The target is a Vibrio heme/hemin ABC transporter substrate-binding protein, possibly just one domain of it.

Target sequence: ARKAQAESLKQDVQAQVQALNANQPNQAKKKKVLFLLIHEGRPANVAGSQTTPDAIIQLAGGQNPAATQLSSYKPLSTEAMVEMQPDVILVSGRSYETLGGADAILKAMPLLAATPAGKNKDIITIDGHALVGGLGLKSLAEAKRLNALLYP

Starting nanobody, numbered sequentially like the target: QVQLVESGGGLVQAGGSLRLSCAASGSDFIILQMGWYRQAPGKQRELVAVIRLNGGTKYADSVEGRSTISSDNAKNTVYLQLSSLKPEDTAVYYCNANGLNLETGTLSEGYWGQGTQVTVSS

A model of the two together, with the target as the first chain:
Amino acid sequence: ARKAQAESLKQDVQAQVQALNANQPNQAKKKKVLFLLIHEGRPANVAGSQTTPDAIIQLAGGQNPAATQLSSYKPLSTEAMVEMQPDVILVSGRSYETLGGADAILKAMPLLAATPAGKNKDIITIDGHALVGGLGLKSLAEAKRLNALLYP
Amino acid sequence: QVQLVESGGGLVQAGGSLRLSCAASGSDFIILQMGWYRQAPGKQRELVAVIRLNGGTKYADSVEGRSTISSDNAKNTVYLQLSSLKPEDTAVYYCNANGLNLETGTLSEGYWGQGTQVTVSS
Repeated sequence: ARKAQAESLKQDVQAQVQALNANQPNQAKKKKVLFLLIHEGRPANVAGSQTTPDAIIQLAGGQNPAATQLSSYKPLSTEAMVEMQPDVILVSGRSYETLGGADAILKAMPLLAATPAGKNKDIITIDGHALVGGLGLKSLAEAKRLNALLYP
Repeated sequence: QVQLVESGGGLVQAGGSLRLSCAASGSDFIILQMGWYRQAPGKQRELVAVIRLNGGTKYADSVEGRSTISSDNAKNTVYLQLSSLKPEDTAVYYCNANGLNLETGTLSEGYWGQGTQVTVSS
């Protein structure tokens, strides 16, 4: 029973990944996406390679500009974020609420107005449960949701 | 289980070129990144180049301008074209893949091939 359930889950995951791959643009049109951990009074941390947000971004068909040079979560200055020119900024839903929403985040980090994400207020939440280990289906559900938001 | 099979190594004269290939097989893994590392005798394994599912690449300084990493995602295969080879490029080249382990639903520590020898003669 457990082996049959594990195989069914694996097949479902594979089908979701195939659907996501079918709904992606060519490389030149892929959206740039950063995931930020934002803390009052400290530099924000960005999710680099080997992080769950990076996996979600990749599965959703986005490009994570932080992941080519950084692994794990690393501090990133606002100036460096601007240089990366993200189209979308991801934060956890809890962090979004705690910070007061997109307008409050942009007011706290006004240099982001020089990025497409800031200019268009494309600050999107990701379910915090998708970010904790052990629940790959929730991570994939978030990747599917993000894919639809990136490429409507 | 993911299996990585390298090919394309061999003996080449300085100034020459080689194309390394790495094919990934297995159904329990979603590949998010593939790459190449090398290890010369008496030295630690070092990055050569990586390519991500989204197409982002990174090269070690020692091979930048002399190498191109590319992928055929339909075949789960990554290629490393090395040109203007030097004796210091002599090493065992290892393929690596990282991604999502479908049995655990978590990011894996990665999988390694057995390596392919590249020897550059002067």

Every structure and outcome here is a computer prediction, with nothing measured in the lab.

## Mutant 1: R52W

The binder's R52, in CDR2, forms a salt bridge with target D54 and rests against target Q58. What happens if tryptophan takes its place?

The mutant is expected to be a much weaker binder than the starting design, our baseline. It has no reliable docked position. Tryptophan is bulky and uncharged, so losing the partner for D54 is a likely cause.

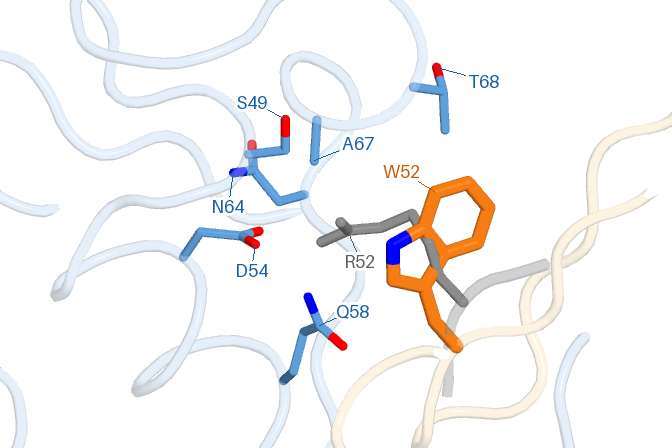
Close-up of R52W (old side chain gray, new orange) with target residues S49, D54, Q58, N64, A67 and T68 in blue. Dashes in these pictures mark polar contacts in a single prediction; only those that persist from model to model count as bonds in the text.

## Mutant 2: L53G

Next in CDR2, L53 hydrogen-bonds to target Q58 through its backbone. Can the position do without a side chain?

L53G is a poorer predicted binder, and its placement is uncertain. Glycine can still make backbone bonds, but it may loosen the loop and offers no side chain to lay against Q58.

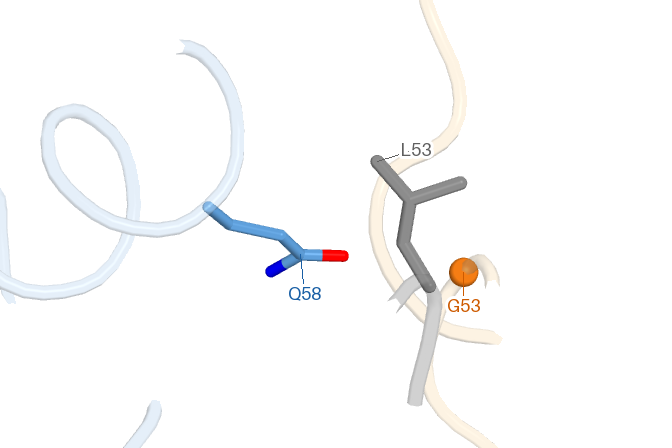
Close-up of L53G with target Q58.

## Mutant 3: L32N

In CDR1, L32 sits against A55, Q58 and L59 on a target helix. How does asparagine, similar in size but polar, fare here?

Predicted binding is far weaker, and no dependable complex emerges. A55 and L59 offer a nonpolar surface, where an amide would probably shed water without gaining enough in return.

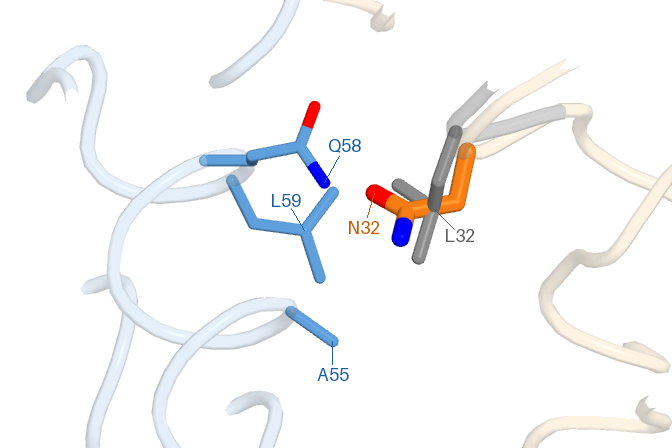
Close-up of L32N with target A55, Q58 and L59.

## Mutant 4: L32S

What if the same leucine, on the same helical patch, becomes the smaller serine?

This too is a much poorer predicted binder, with no settled orientation. Two polar residues of different sizes give the same result, suggesting that the patch needs hydrophobic cover.

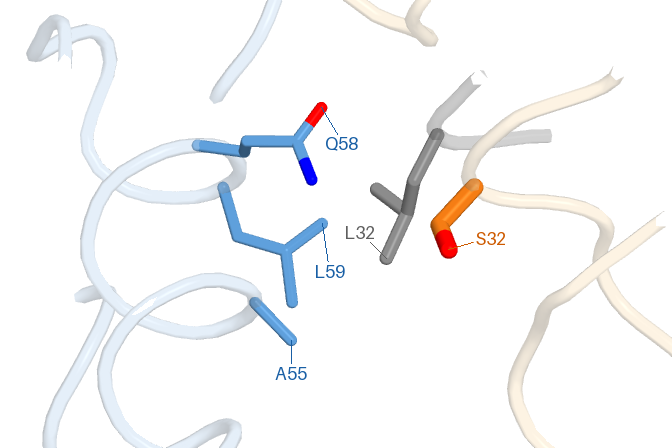
Close-up of L32S with target A55, Q58 and L59.

## Mutant 5: L107E

L107 in CDR3 lies against target loop residues Q50 and T51. What does glutamate do beside these polar neighbors?

The mutant is expected to be a far weaker binder and cannot be placed with confidence. Polar residues also have carbon surfaces, which leucine probably covers. A charge is costly to bury there without a partner.

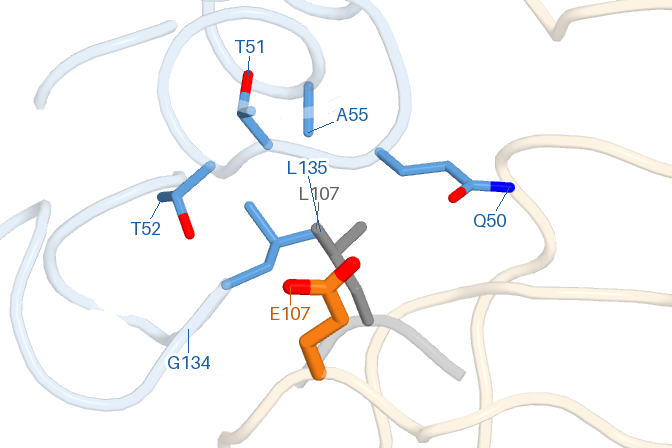
Close-up of L107E with target Q50, T51, T52, A55, G134 and L135.

## Mutant 6: K58N

The binder's K58, in CDR2, only grazes target T68 and Q69. Does changing it to asparagine matter?

It gives a poorer predicted binder whose docking is uncertain. Such faint contacts do not explain the loss, though lysine's reach or charge may contribute.

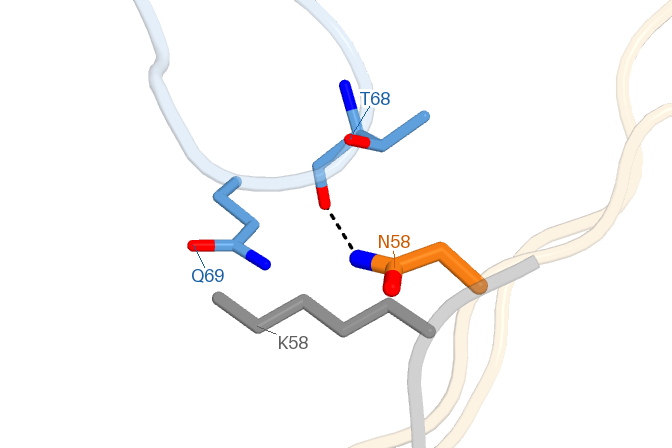
Close-up of binder K58N with target T68 and Q69.

## Mutant 7: L102I

L102 in CDR3 meets V13 and Q14 on the target's N-terminal helix. What follows from swapping it for its isomer, isoleucine?

L102I is expected to be a stronger binder and becomes the baseline. I102 keeps both contacts and adds target K10, while the backbone of binder F29 gains a hydrogen bond to Q14. Branching closer to the backbone apparently fits this helix face better.

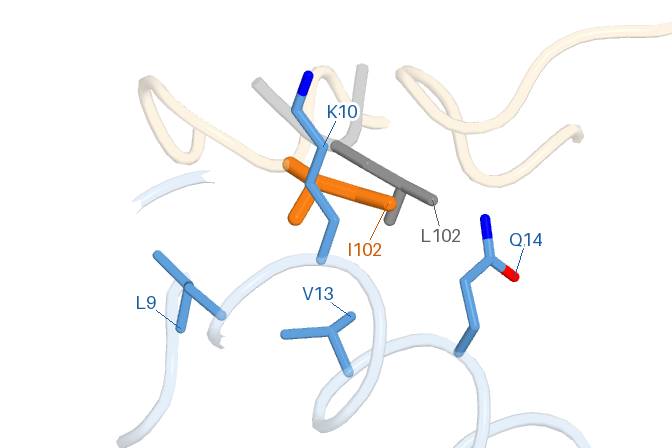
Close-up of L102I with target L9, K10, V13 and Q14.

## Mutant 8: N98H and E103L

In CDR3, N98 brushes target Q50 and E103 brushes target A6. What is the effect of N98H together with E103L?

The pair makes a better predicted binder, and both substitutions enter the baseline. H98 hydrogen-bonds to Q50, while L103 lightly touches target A6, L9 and K10. Binder S27 and N54 gain contacts, though the F29 bond and some packing by binder L32 and R52 are lost. The histidine's bond or a less polar residue beside the helix could be responsible, but the two effects cannot be separated.

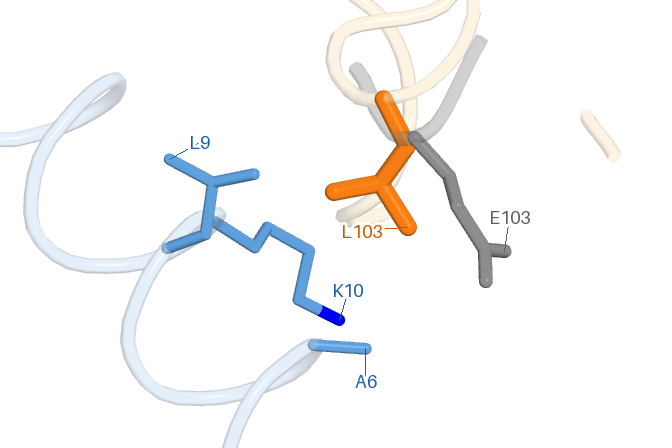
Close-up of E103L with target A6, L9 and K10.

## Mutant 9: L53Y and L103Q

Binder L53 now both leans on target Q58 and bonds to it through its backbone, while L103 skims the N-terminal helix. How do tyrosine at 53 and glutamine at 103 compare?

Together they are expected to give a weaker binder, so neither is kept. Y53 retains the Q58 contacts and adds a hydrogen bond to target N21, but Q103 has no lasting contact. Binder N54 also loses its packing against target K30, G61 and G62. The larger ring may displace CDR2, although either substitution could be the cause.

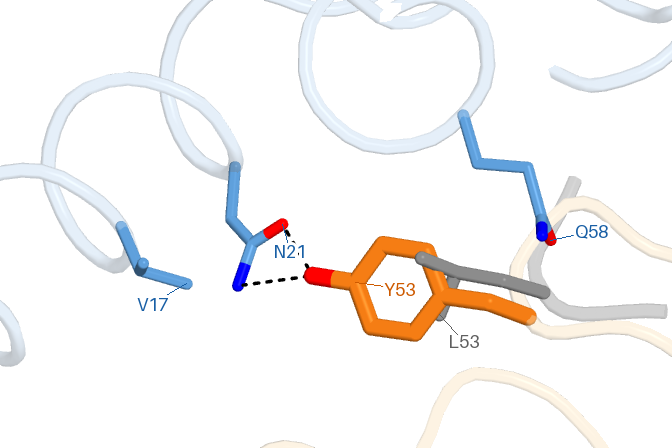
Close-up of L53Y with target V17, N21 and Q58.

## Mutant 10: N54F and E109D

Binder N54, in CDR2, hydrogen-bonds with target K30, Q58, G62 and Q63, whereas E109 in CDR3 hardly reaches target Q50. What do N54F and E109D do together?

The result is a poorer predicted binder, and the baseline stands. F54 lies against target N21, Q24, Q58 and L59 and keeps only a backbone bond to K30. D109 makes no consistent contact, and binder S27 loses its bonds to the N-terminal helix. Removing the amide's hydrogen bonds is a plausible cause, but E109D may contribute.

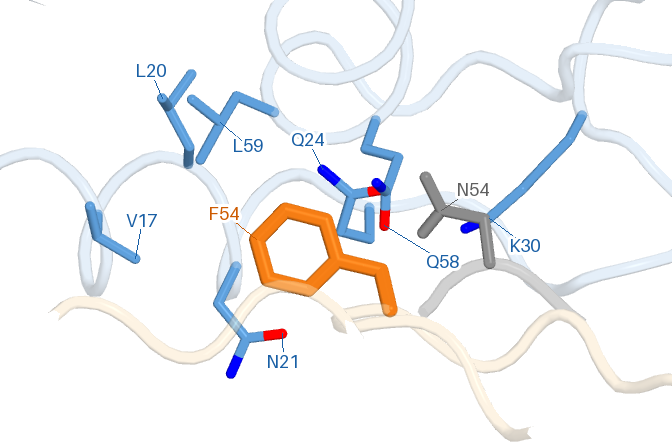
Close-up of N54F with target V17, L20, N21, Q24, K30, Q58 and L59.

## Mutant 11: R52K

In this baseline, binder R52 pairs with target D54 and touches target A67. Can lysine, also positive, stand in?

R52K is expected to be a much weaker binder, with no trustworthy binding geometry. Charge alone seems insufficient. Taken with R52W, this suggests that D54 needs arginine's reach and its flat group of several hydrogen-bond donors.

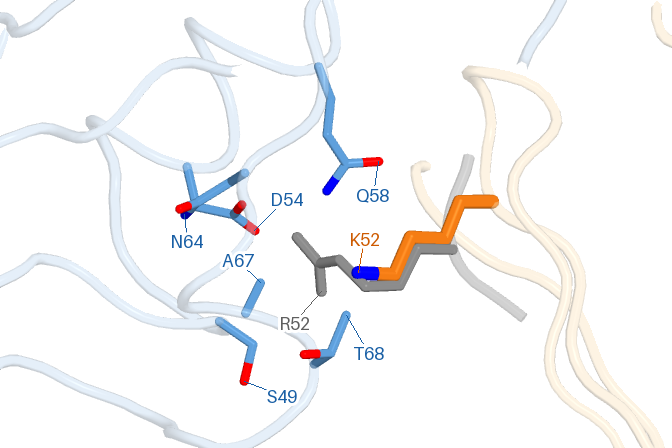
Close-up of R52K with target S49, D54, Q58, N64, A67 and T68.

## Mutant 12: N54Q

Binder N54 bonds to target K30, Q58, G62 and Q63, and nestles against G61 and G62. What does lengthening it to glutamine do?

A better predicted binder results, and N54Q joins the baseline. Q54 keeps the bonds to K30, Q58 and Q63, adds backbone bonds to target Q27 and Q58, and extends its packing to Q58 and Q63. Unlike phenylalanine, it preserves the amide, and the extra carbon probably improves the fit.

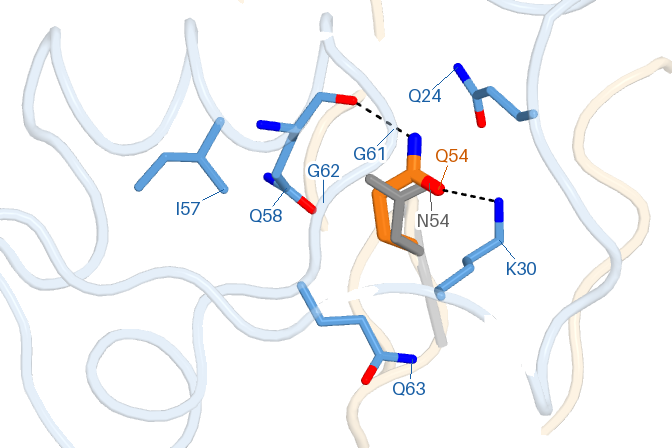
Close-up of N54Q with target Q24, K30, I57, Q58, G61, G62 and Q63.

## Mutant 13: N101P

N101 in CDR3 has no persistent contact with the target. How does proline behave here?

The mutant is a far poorer predicted binder and is set aside. P101 does touch target G134 and makes a backbone bond with L135, but binder I30, R52 and Q54 each lose a contact and other contacts shift. Proline's rigid ring may reshape CDR3 and disturb the wider fit.

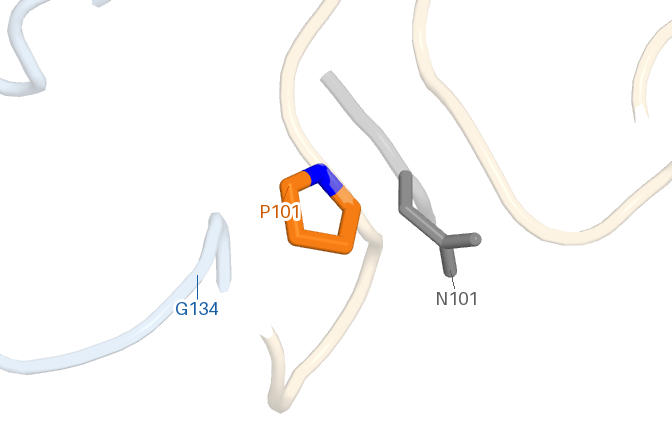
Close-up of N101P with target G134.

## Mutant 14: L53I

Binder L53 still rests on target Q58 and bonds to it through its backbone. What difference does isoleucine make?

Predicted binding is about the same, so leucine stays. I53 keeps the packing but loses the backbone bond. Given the glycine result, a medium-sized hydrophobic side chain may matter more than that bond.

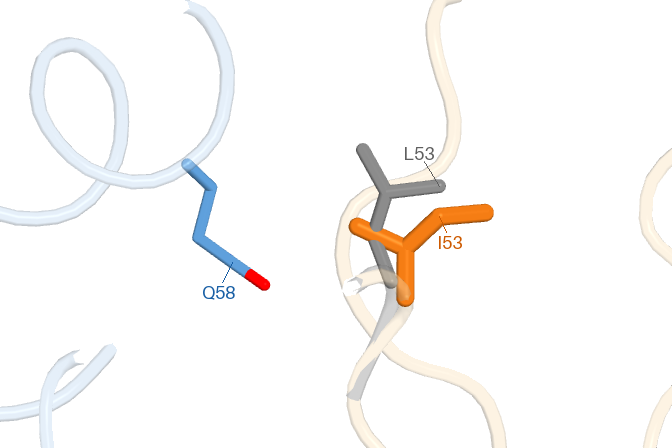
Close-up of L53I with target Q58.

## Mutant 15: G56Q

G56 in CDR2 makes only glancing contact with target T68. What happens when it becomes glutamine?

G56Q is expected to be a stronger binder and is carried forward. Q56 lies along target Q63, N64 and T68 and hydrogen-bonds to the backbone of N64. Binder K58 also settles against T68. The side chain probably fills unused space with chemistry suited to this polar surface.

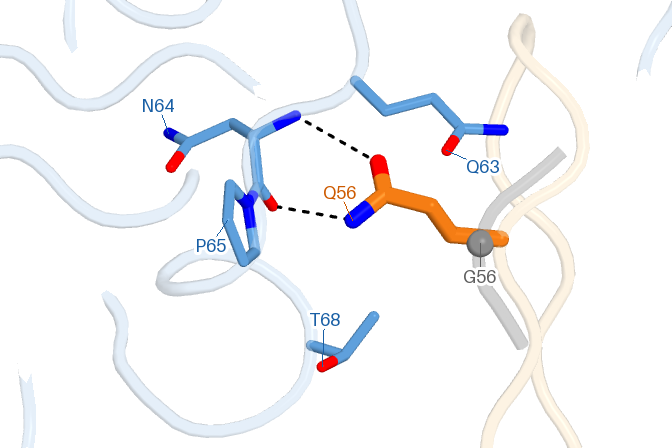
Close-up of G56Q with target Q63, N64, P65 and T68.

## What the target wants

The best design carries N54Q, G56Q, N98H, L102I and E103L. It is a far better predicted binder than the start, with a confidently modelled interface.

Final sequence: QVQLVESGGGLVQAGGSLRLSCAASGSDFIILQMGWYRQAPGKQRELVAVIRLQGQTKYADSVEGRSTISSDNAKNTVYLQLSSLKPEDTAVYYCNAHGLNILTGTLSEGYWGQGTQVTVSS

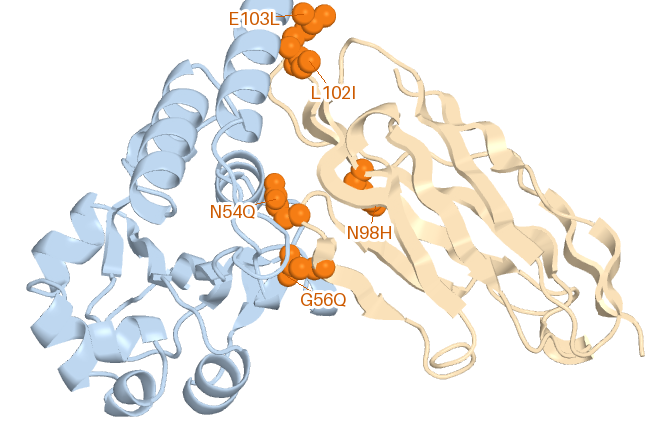
The whole final complex, with the target pale blue, the binder pale orange and side chains that differ from the start as orange spheres.

The predictions favor arginine at binder position 52, paired with target D54, amid hydrophobic support. That means leucine at binder 32 on the helix around target A55, leucine or isoleucine at 53 against target Q58, leucine at 107 against target Q50 and T51, and isoleucine at 102 on the N-terminal helix.

Along the target's polar stretch from G61 to T68, they favor glutamines at binder 54 and 56, with lysine retained at binder 58. Binder H98 and L103 are favored as a pair.

The predictions argue against replacing binder R52, even with lysine, and against polar residues at 32, glutamate at 107, glycine at 53 and proline at 101. Aromatic rings at binder 53 and 54 also look unpromising, though each appears only alongside a second substitution.